# Mutations at the interface of a nanobody designed against YjjA

A leucine in the C-terminal helix of YjjA, an uncharacterized *Escherichia coli* protein, offers a hydrophobic foothold at a site rich in polar and charged residues. The binder designed against this site is a 117-residue nanobody. All structures and binding changes described here are computed, and none has been checked by measurement.

Target sequence: ASWKDALSSAASELGNQNSTTQEGGWSLASLTNLLSSGNQALSADNMNNAAGILQYCAKQKLASVTDAENIKNQVLEKLGLNSEEQKEDTNYLDGIQGLLKTKDGQQLNLDNIGTTPLAEKVKTKACDLVLKQGLNFIS

Starting nanobody sequence: QLQLVESGGGLVQAGGSMRLSCAASGSSIANFNGWHRQAPGKQRELVAAILGLGEFTDDSVKGRFTISRDNTKNTVYLQMNSLKVEDTAVYYCARVQRGGGIRYSYWGQGTQVTVSS

Modelled complex:
Amino acid sequence: ASWKDALSSAASELGNQNSTTQEGGWSLASLTNLLSSGNQALSADNMNNAAGILQYCAKQKLASVTDAENIKNQVLEKLGLNSEEQKEDTNYLDGIQGLLKTKDGQQLNLDNIGTTPLAEKVKTKACDLVLKQGLNFIS
Amino acid sequence: QLQLVESGGGLVQAGGSMRLSCAASGSSIANFNGWHRQAPGKQRELVAAILGLGEFTDDSVKGRFTISRDNTKNTVYLQMNSLKVEDTAVYYCARVQRGGGIRYSYWGQGTQVTVSS
Repeated sequence: ASWKDALSSAASELGNQNSTTQEGGWSLASLTNLLSSGNQALSADNMNNAAGILQYCAKQKLASVTDAENIKNQVLEKLGLNSEEQKEDTNYLDGIQGLLKTKDGQQLNLDNIGTTPLAEKVKTKACDLVLKQGLNFIS
Repeated sequence: QLQLVESGGGLVQAGGSMRLSCAASGSSIANFNGWHRQAPGKQRELVAAILGLGEFTDDSVKGRFTISRDNTKNTVYLQMNSLKVEDTAVYYCARVQRGGGIRYSYWGQGTQVTVSS
């Protein structure tokens, strides 16, 4: 049989898993595209969301907990977002849950792209970029 | 009040090294120290930073640039090795510190670094 038929058969045997992108997995191609895209696809479009993403990254150990929390706290301080406002700010709250509102106008739920090695690279790249955004902002 | 003075810039050949200094007057404590650069026609970008517990270095200069500080001299340094023409820019130091719940942010005047091929 051709390699195409063999791939089809393997895909069929694993197809239920592959067809479950609605269950929080992303395709190899989509994750690869995110990694090779410009930084805007993985950068936050506002600093309230960035601060939430930094908290998410720290909690998920996708960045140094100490660095991410320090930067997040300084971002929140510069934004003037006190603890009561943090409880109600949707951009910040979405970020805490891993929902990145990207500069290219899309939303990427970091908690929903899976745990494959490619998915982990996407999460790490996003956390690194948002961490740099925070550092630039607090400068 | 507090002033940041950069020094150490100038002309250097590609592959060379240079060390920038940023001396702060009248303060001993900072929450953030950083080096930014701005090339002609480009936006200012963070190159390296020291926060109290960690250091950051941008990927474009990782392995070539090292940020450090000497608290006894109240000075922050940027060691730049293996310089490339694309490193040509005005380099600015930045410092953030707090007092009484107030956040103070300071910038130096900038120092030109020119890397010739």

Numbering is sequential along each chain and follows no antibody scheme. In the starting model, that leucine, target Leu135, lies against binder Phe32, Leu46, Leu51 and Phe56. Binder Asp58 and Arg98 form salt bridges with target Lys132 and Glu77, respectively. Each design is made from the best one so far, called the baseline, and compared with it.

## 1. Gly52 to Gln and Arg103 to Trp

Gly52 to Gln in CDR2 and Arg103 to Trp in CDR3 are together predicted to help binding. Gly52 only grazes target Asn70, whereas Gln52 makes a backbone hydrogen bond to target Asp67. Arg103 bonds to the backbone of target Ile138; the indole replacing it rests on target Gln74 and hydrogen-bonds to Glu77. Binder Leu51 and Leu53 also engage Asp67, although binder Asn31 and His36 lose hydrogen bonds. Neither mutation can be credited alone, and both enter the baseline.

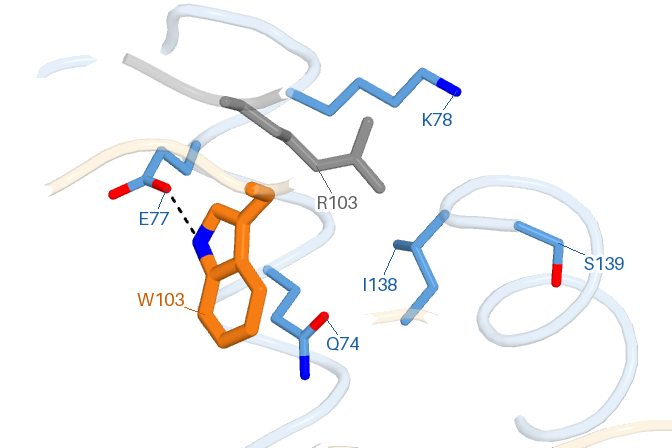
Arg103 to Trp, with the old side chain gray, the new one orange and target residues, including Gln74, Glu77 and Ile138, blue. The close-ups each come from a single predicted structure, whose polar contacts are dashed; the text counts only contacts that most of the models share.

## 2. Trp103 to Thr

With Trp103 to Thr on the binder, predicted binding is sharply down from the baseline. The variant cannot be placed reliably on the target, so its contacts are unknown. Threonine is probably too short to replace the indole against target Gln74 and Glu77, and Trp103 stays.

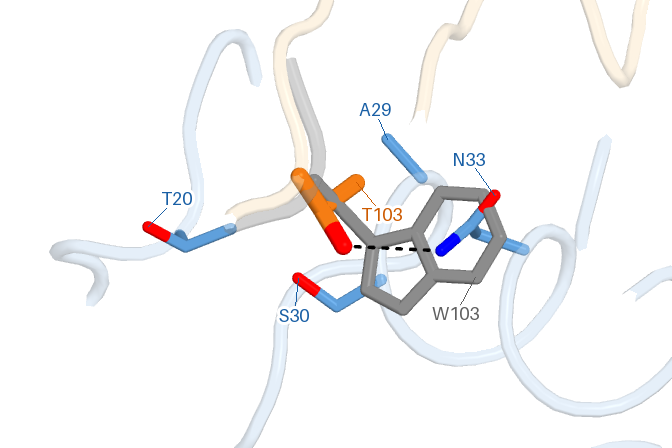
Trp103 to Thr, with the baseline binder overlaid on the new pose and target Thr20, Ala29, Ser30 and Asn33 drawn.

## 3. Phe56 to Glu

In the case of Phe56 to Glu in CDR2, modelled binding suffers greatly. The phenyl ring lies against target Lys132 and Leu135, and no dependable arrangement emerges for the glutamate variant. Although glutamate could pair with lysine, this position seems to need a ring that covers the leucine and the lysine's hydrocarbon stem. Phe56 is retained.

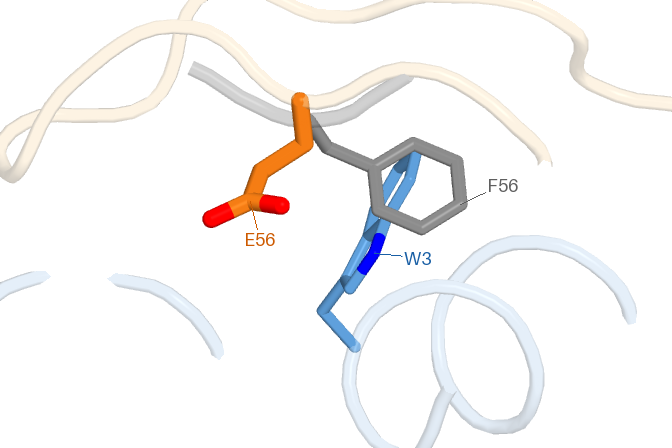
Phe56 to Glu, with the baseline binder overlaid on the new pose and target Trp3 drawn.

## 4. Leu51 to His

Leu51 to His in CDR2, compared with the baseline, is predicted to reduce affinity severely. Leu51 touches target Asp67 and Leu135, spanning two helices, while the placement of the histidine variant is uncertain. A rigid, polar imidazole may fit poorly beside the target leucine. The baseline is unchanged.

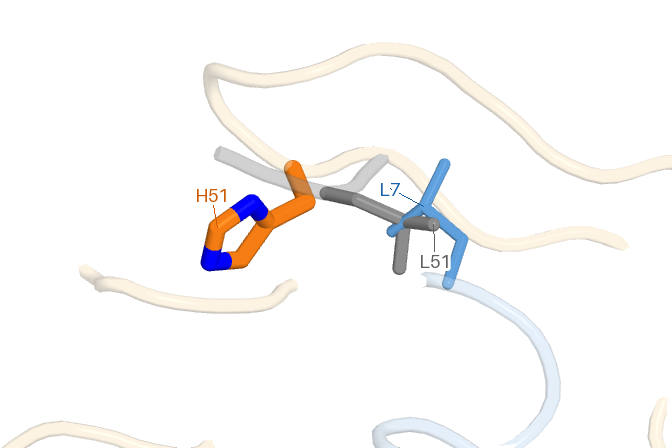
Leu51 to His, with the baseline binder overlaid on the new pose and target Leu7 drawn.

## 5. Gly54 to Ser

For the Gly54 to Ser variant, predicted binding improves by a large margin. This CDR2 position already makes a backbone hydrogen bond to target Asp67, which serine keeps while adding a bond from its hydroxyl. Binder Phe32 also gains contact with target Ile71. A small donor suits the carboxylate, and replacing glycine may additionally steady the loop. Ser54 joins the baseline.

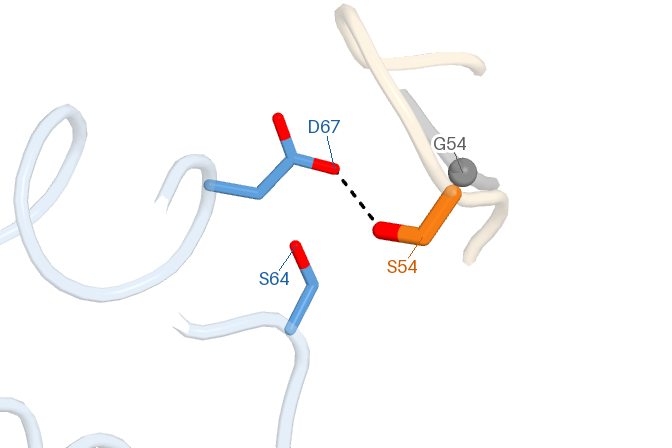
Gly54 to Ser, shown with target Ser64 and Asp67.

## 6. Asp58 to Tyr and Arg98 to Tyr

Under Asp58 to Tyr in CDR2 and Arg98 to Tyr in CDR3, computed binding is greatly impaired. The salt bridges to target Lys132 and Glu77 disappear. Tyr58 instead leans on Lys132 and bonds to its backbone, while Tyr98 touches and hydrogen-bonds to Glu77. Neutral contacts may be poor substitutes for charge pairs here, but packing also shifts elsewhere and the two effects cannot be separated. Neither mutation is kept.

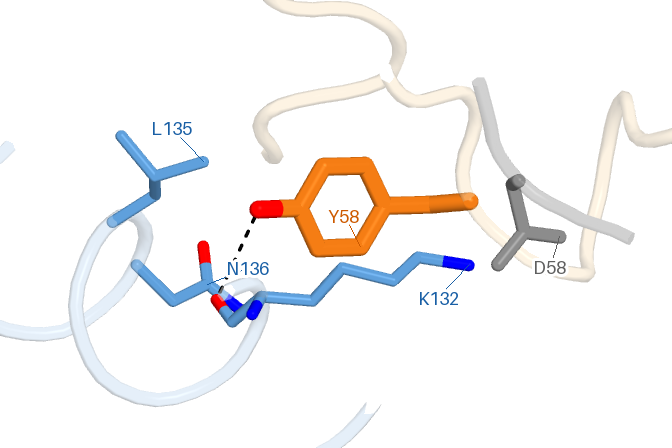
Asp58 to Tyr, shown with target Lys132, Leu135 and Asn136.

## 7. Gln52 to Asp

Gln52 to Asp is evaluated next and is predicted to hurt binding. The backbone bond to target Asp67 survives, but the hydrogen bond that Gln52 makes to target Asn70 in this baseline is lost. The new carboxylate also sits close to that of Asp67, making repulsion a likely cause. Binder Phe32 and Ser105 lose contacts with target Ile138 as well. Gln52 stays.

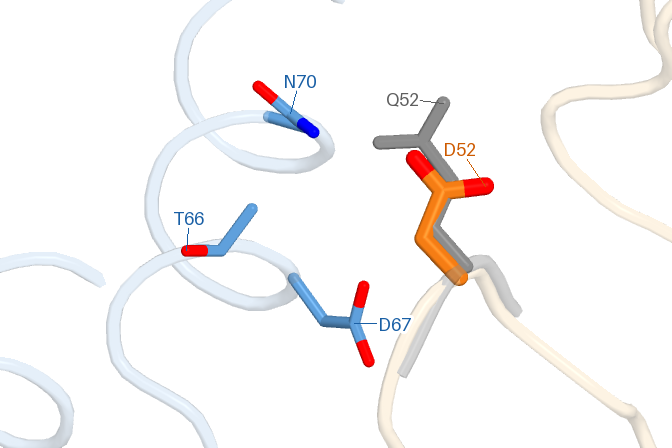
Gln52 to Asp, shown with target Thr66, Asp67 and Asn70.

## 8. Phe32 to Tyr

With Phe32 to Tyr in CDR1, predicted binding is slightly down. The ring stays on target Leu135 and its hydroxyl bonds to target Ser139, but it leaves Ile71 and Ile138. The lost hydrophobic contact may narrowly outweigh both that bond and a new salt bridge from binder Glu45 to target Lys132. The mutation is set aside.

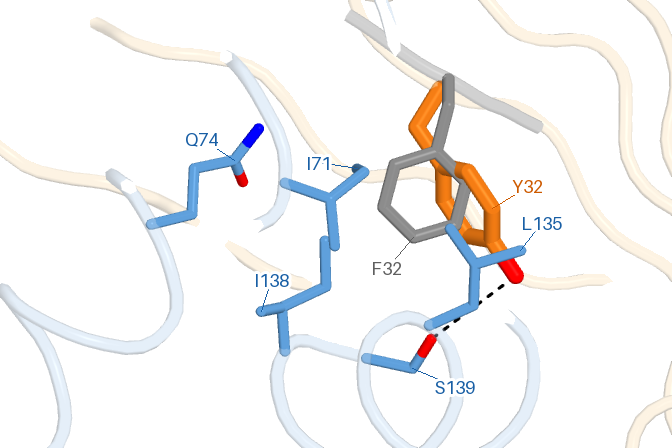
Phe32 to Tyr, shown with target Ile71, Leu135, Ile138 and Ser139.

## 9. Phe56 to Tyr

In the case of Phe56 to Tyr, modelled binding suffers slightly. Both rings rest against target Lys132 and Leu135, and the added hydroxyl gains no bond to the target. The contacts do not explain the small difference. Phe56 remains in the baseline.

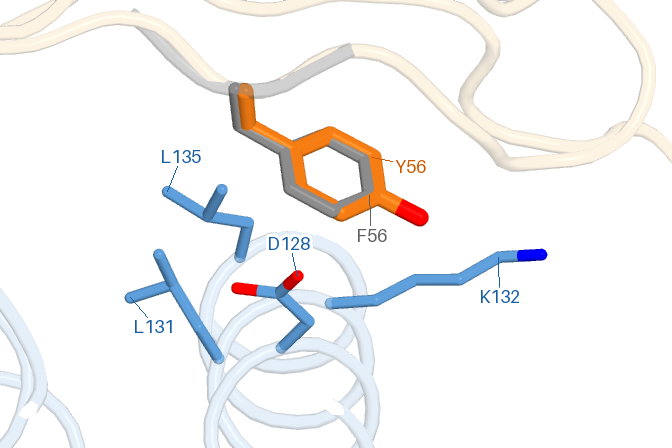
Phe56 to Tyr, shown with target Asp128, Leu131, Lys132 and Leu135.

## 10. Phe32 to Gln and Ala49 to Tyr

Phe32 to Gln with Ala49 to Tyr is predicted to enhance affinity over the baseline. Gln32 keeps contact with target Ile71, gives up Leu135 and Ile138, and hydrogen-bonds to target Gln74. In CDR2, Ala49 scarcely reaches Leu135, whereas Tyr49 packs against it. The mutations may be complementary, with the new ring covering the leucine while position 32 takes a polar partner, but neither is tested alone. Both are carried forward.

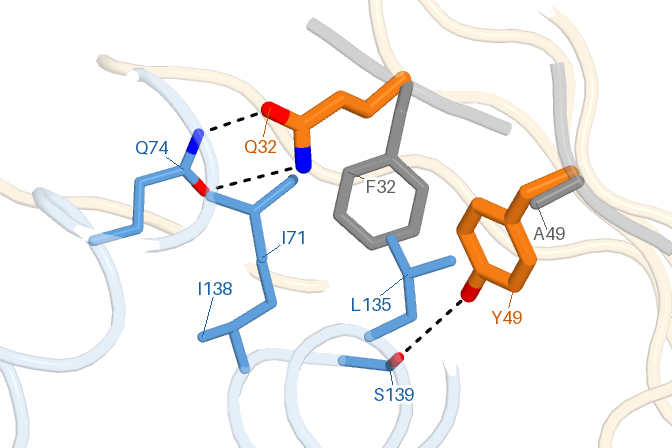
Phe32 to Gln and Ala49 to Tyr, shown with target Ile71, Gln74, Leu135 and Ile138.

## 11. Leu53 to Asp

For the Leu53 to Asp variant, binding is expected to persist about unchanged. This CDR2 residue keeps its contact with target Thr66 and its backbone bond to target Asp67, and adds a hydrogen bond to Thr66. Loss of the salt bridge between binder Lys62 and target Asp128 may offset that gain. Aspartate thus appears better tolerated here than at position 52, but the baseline keeps Leu53.

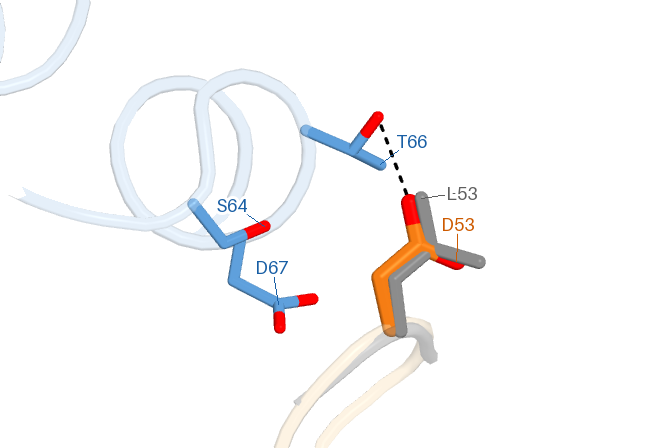
Leu53 to Asp, shown with target Ser64, Thr66 and Asp67.

## 12. Phe56 to Tyr and Trp103 to Leu

Under Phe56 to Tyr and Trp103 to Leu, computed binding is impaired. Tyr56 retains target Asp128, Lys132 and Leu135 and adds Leu131. Leu103 retains target Gln74 and adds Ile138, whose backbone loses its hydrogen bond with binder Ser105. The broader packing does not explain the decline. Tyr56 alone costs little in design 9, which suggests that losing the indole contributes, although the baseline differs. Both mutations are dropped.

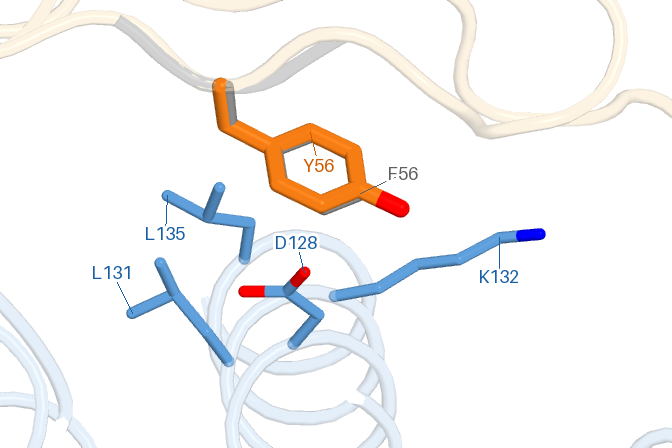
Phe56 to Tyr, shown with target Asp128, Leu131, Lys132 and Leu135.

## 13. Tyr49 to Ile and Leu51 to Tyr

Tyr49 to Ile and Leu51 to Tyr, evaluated together, are predicted to hurt binding badly. In the baseline, Tyr49 covers target Leu135 and Leu51 sits against target Asp67; the variant yields no trustworthy complex. Exchanging aromatic and aliphatic shapes may spoil the fit of CDR2, though either mutation could be responsible. Neither is adopted.

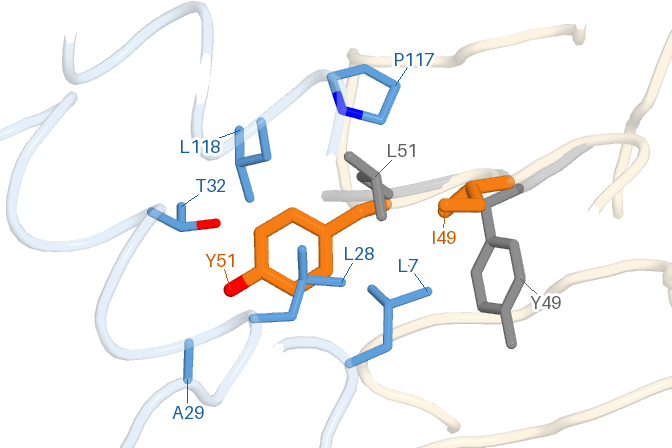
Tyr49 to Ile and Leu51 to Tyr, with the baseline binder overlaid on the new pose and target residues including Leu7, Leu28, Thr32 and Leu118 drawn.

## 14. Gln32 to Asn and Trp103 to Ser

With Gln32 to Asn and Trp103 to Ser on the binder, predicted binding is down. The shorter Asn32 only brushes target Ile71 and Gln74, losing the hydrogen bond to the latter. Ser103 bonds to Gln74 in place of the indole's packing, and binder Phe56 leaves target Leu135. Reduced reach and surface around Gln74 plausibly account for the joint effect. The baseline stands.

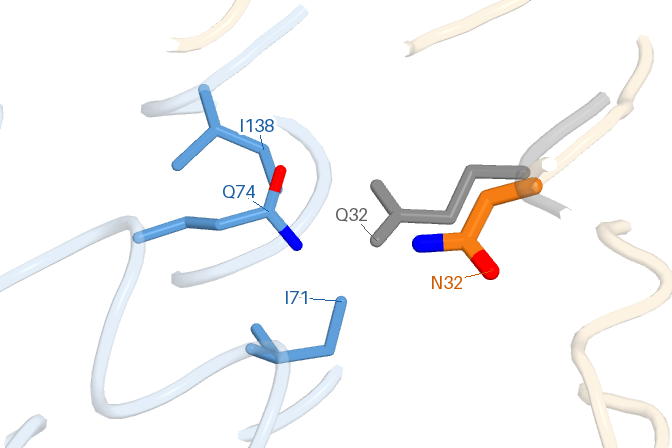
Gln32 to Asn, shown with target Ile71, Gln74 and Ile138.

## 15. Gln52 to Asp and Trp103 to Ser

In the case of Gln52 to Asp with Trp103 to Ser, modelled binding suffers greatly. Asp52 again brings negative charge near target Asp67, and now binder positions 52 and 53 both lose their backbone bonds to it. Ser103 hardly reaches target Gln74 or Glu77. The decline exceeds that of Asp52 alone on an earlier baseline, perhaps because CDR2 and CDR3 loosen together. Neither mutation is kept.

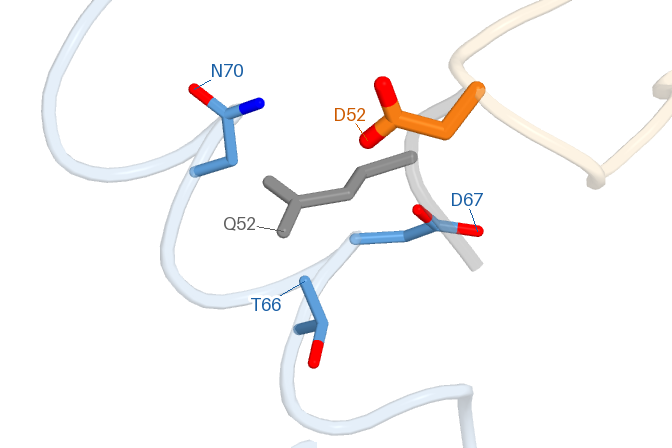
Gln52 to Asp, shown with target Thr66, Asp67 and Asn70.

## 16. Tyr49 to Thr and Ser54 to Lys

Tyr49 to Thr with Ser54 to Lys is predicted to reduce affinity far below that of the baseline. The modelled placement is too uncertain to assign new contacts. Threonine probably cannot cover target Leu135 as tyrosine does, and lysine, despite its complementary charge, may be too long to replace the serine bonded to target Asp67. Their separate effects are unknown, and the baseline is retained.

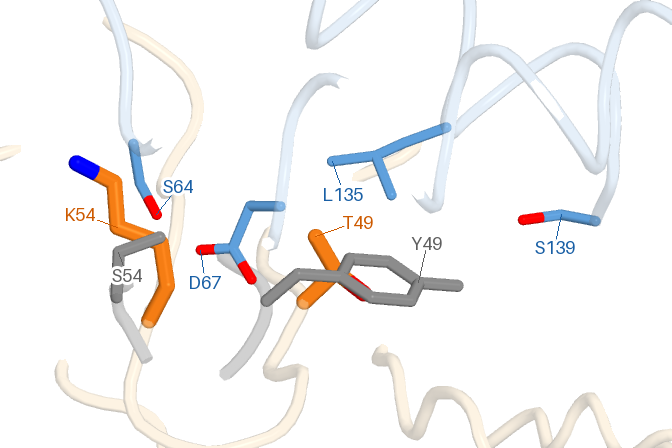
Tyr49 to Thr and Ser54 to Lys, with the baseline binder overlaid on the new pose and target Ser64, Asp67, Leu135 and Ser139 drawn.

## The resulting design and the target's preferences

Design 10 is the best overall, carrying Phe32 to Gln, Ala49 to Tyr, Gly52 to Gln, Gly54 to Ser and Arg103 to Trp. Its interface is modelled with confidence, and its predicted binding is far better than that of the starting nanobody.

Final sequence: QLQLVESGGGLVQAGGSMRLSCAASGSSIANQNGWHRQAPGKQRELVAYILQLSEFTDDSVKGRFTISRDNTKNTVYLQMNSLKVEDTAVYYCARVQRGGGIWYSYWGQGTQVTVSS

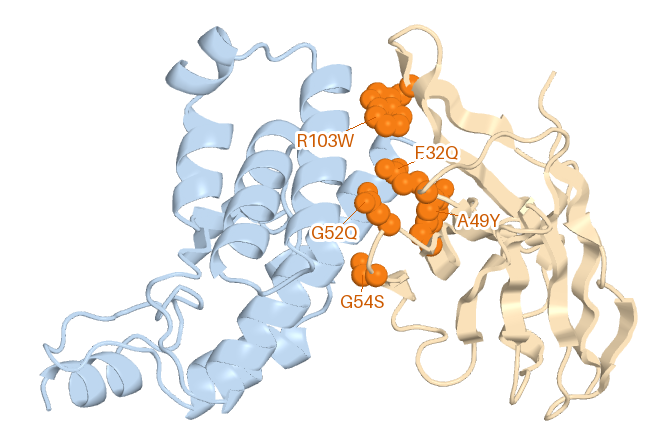
The whole final complex, with the target pale blue, the binder pale orange and side chains that differ from the start as orange spheres.

The predictions favor a CDR2 that surrounds target Asp67, using Leu51, backbone hydrogen bonds from positions 52 to 54, and a small hydroxyl side chain at 54. That serine is the only gain traced to a single mutation. Position 53 accepts either leucine or aspartate beside target Thr66.

Over target Leu135, the models favor nonpolar cover from framework Leu46 and aromatic rings at binder positions 49 and 56, with phenylalanine slightly preferred to tyrosine at 56. Target Gln74 is best served by tryptophan at 103 and by glutamine at 32, the latter tested only alongside Tyr49. Binder Asp58, Lys62 and Arg98 supply opposite charges to target Lys132, Asp128 and Glu77, while binder Val96, Ser105 and Trp107 enclose the target's terminal Ser139.

The predictions disfavor acidic residues at binder positions 52 and 56, histidine at 51 and smaller side chains at 103. On the evidence of paired mutations only, they also argue against shrinking Gln32 or Tyr49, placing tyrosine at 51 or lysine at 54, and trading the charges at 58 and 98 for tyrosines.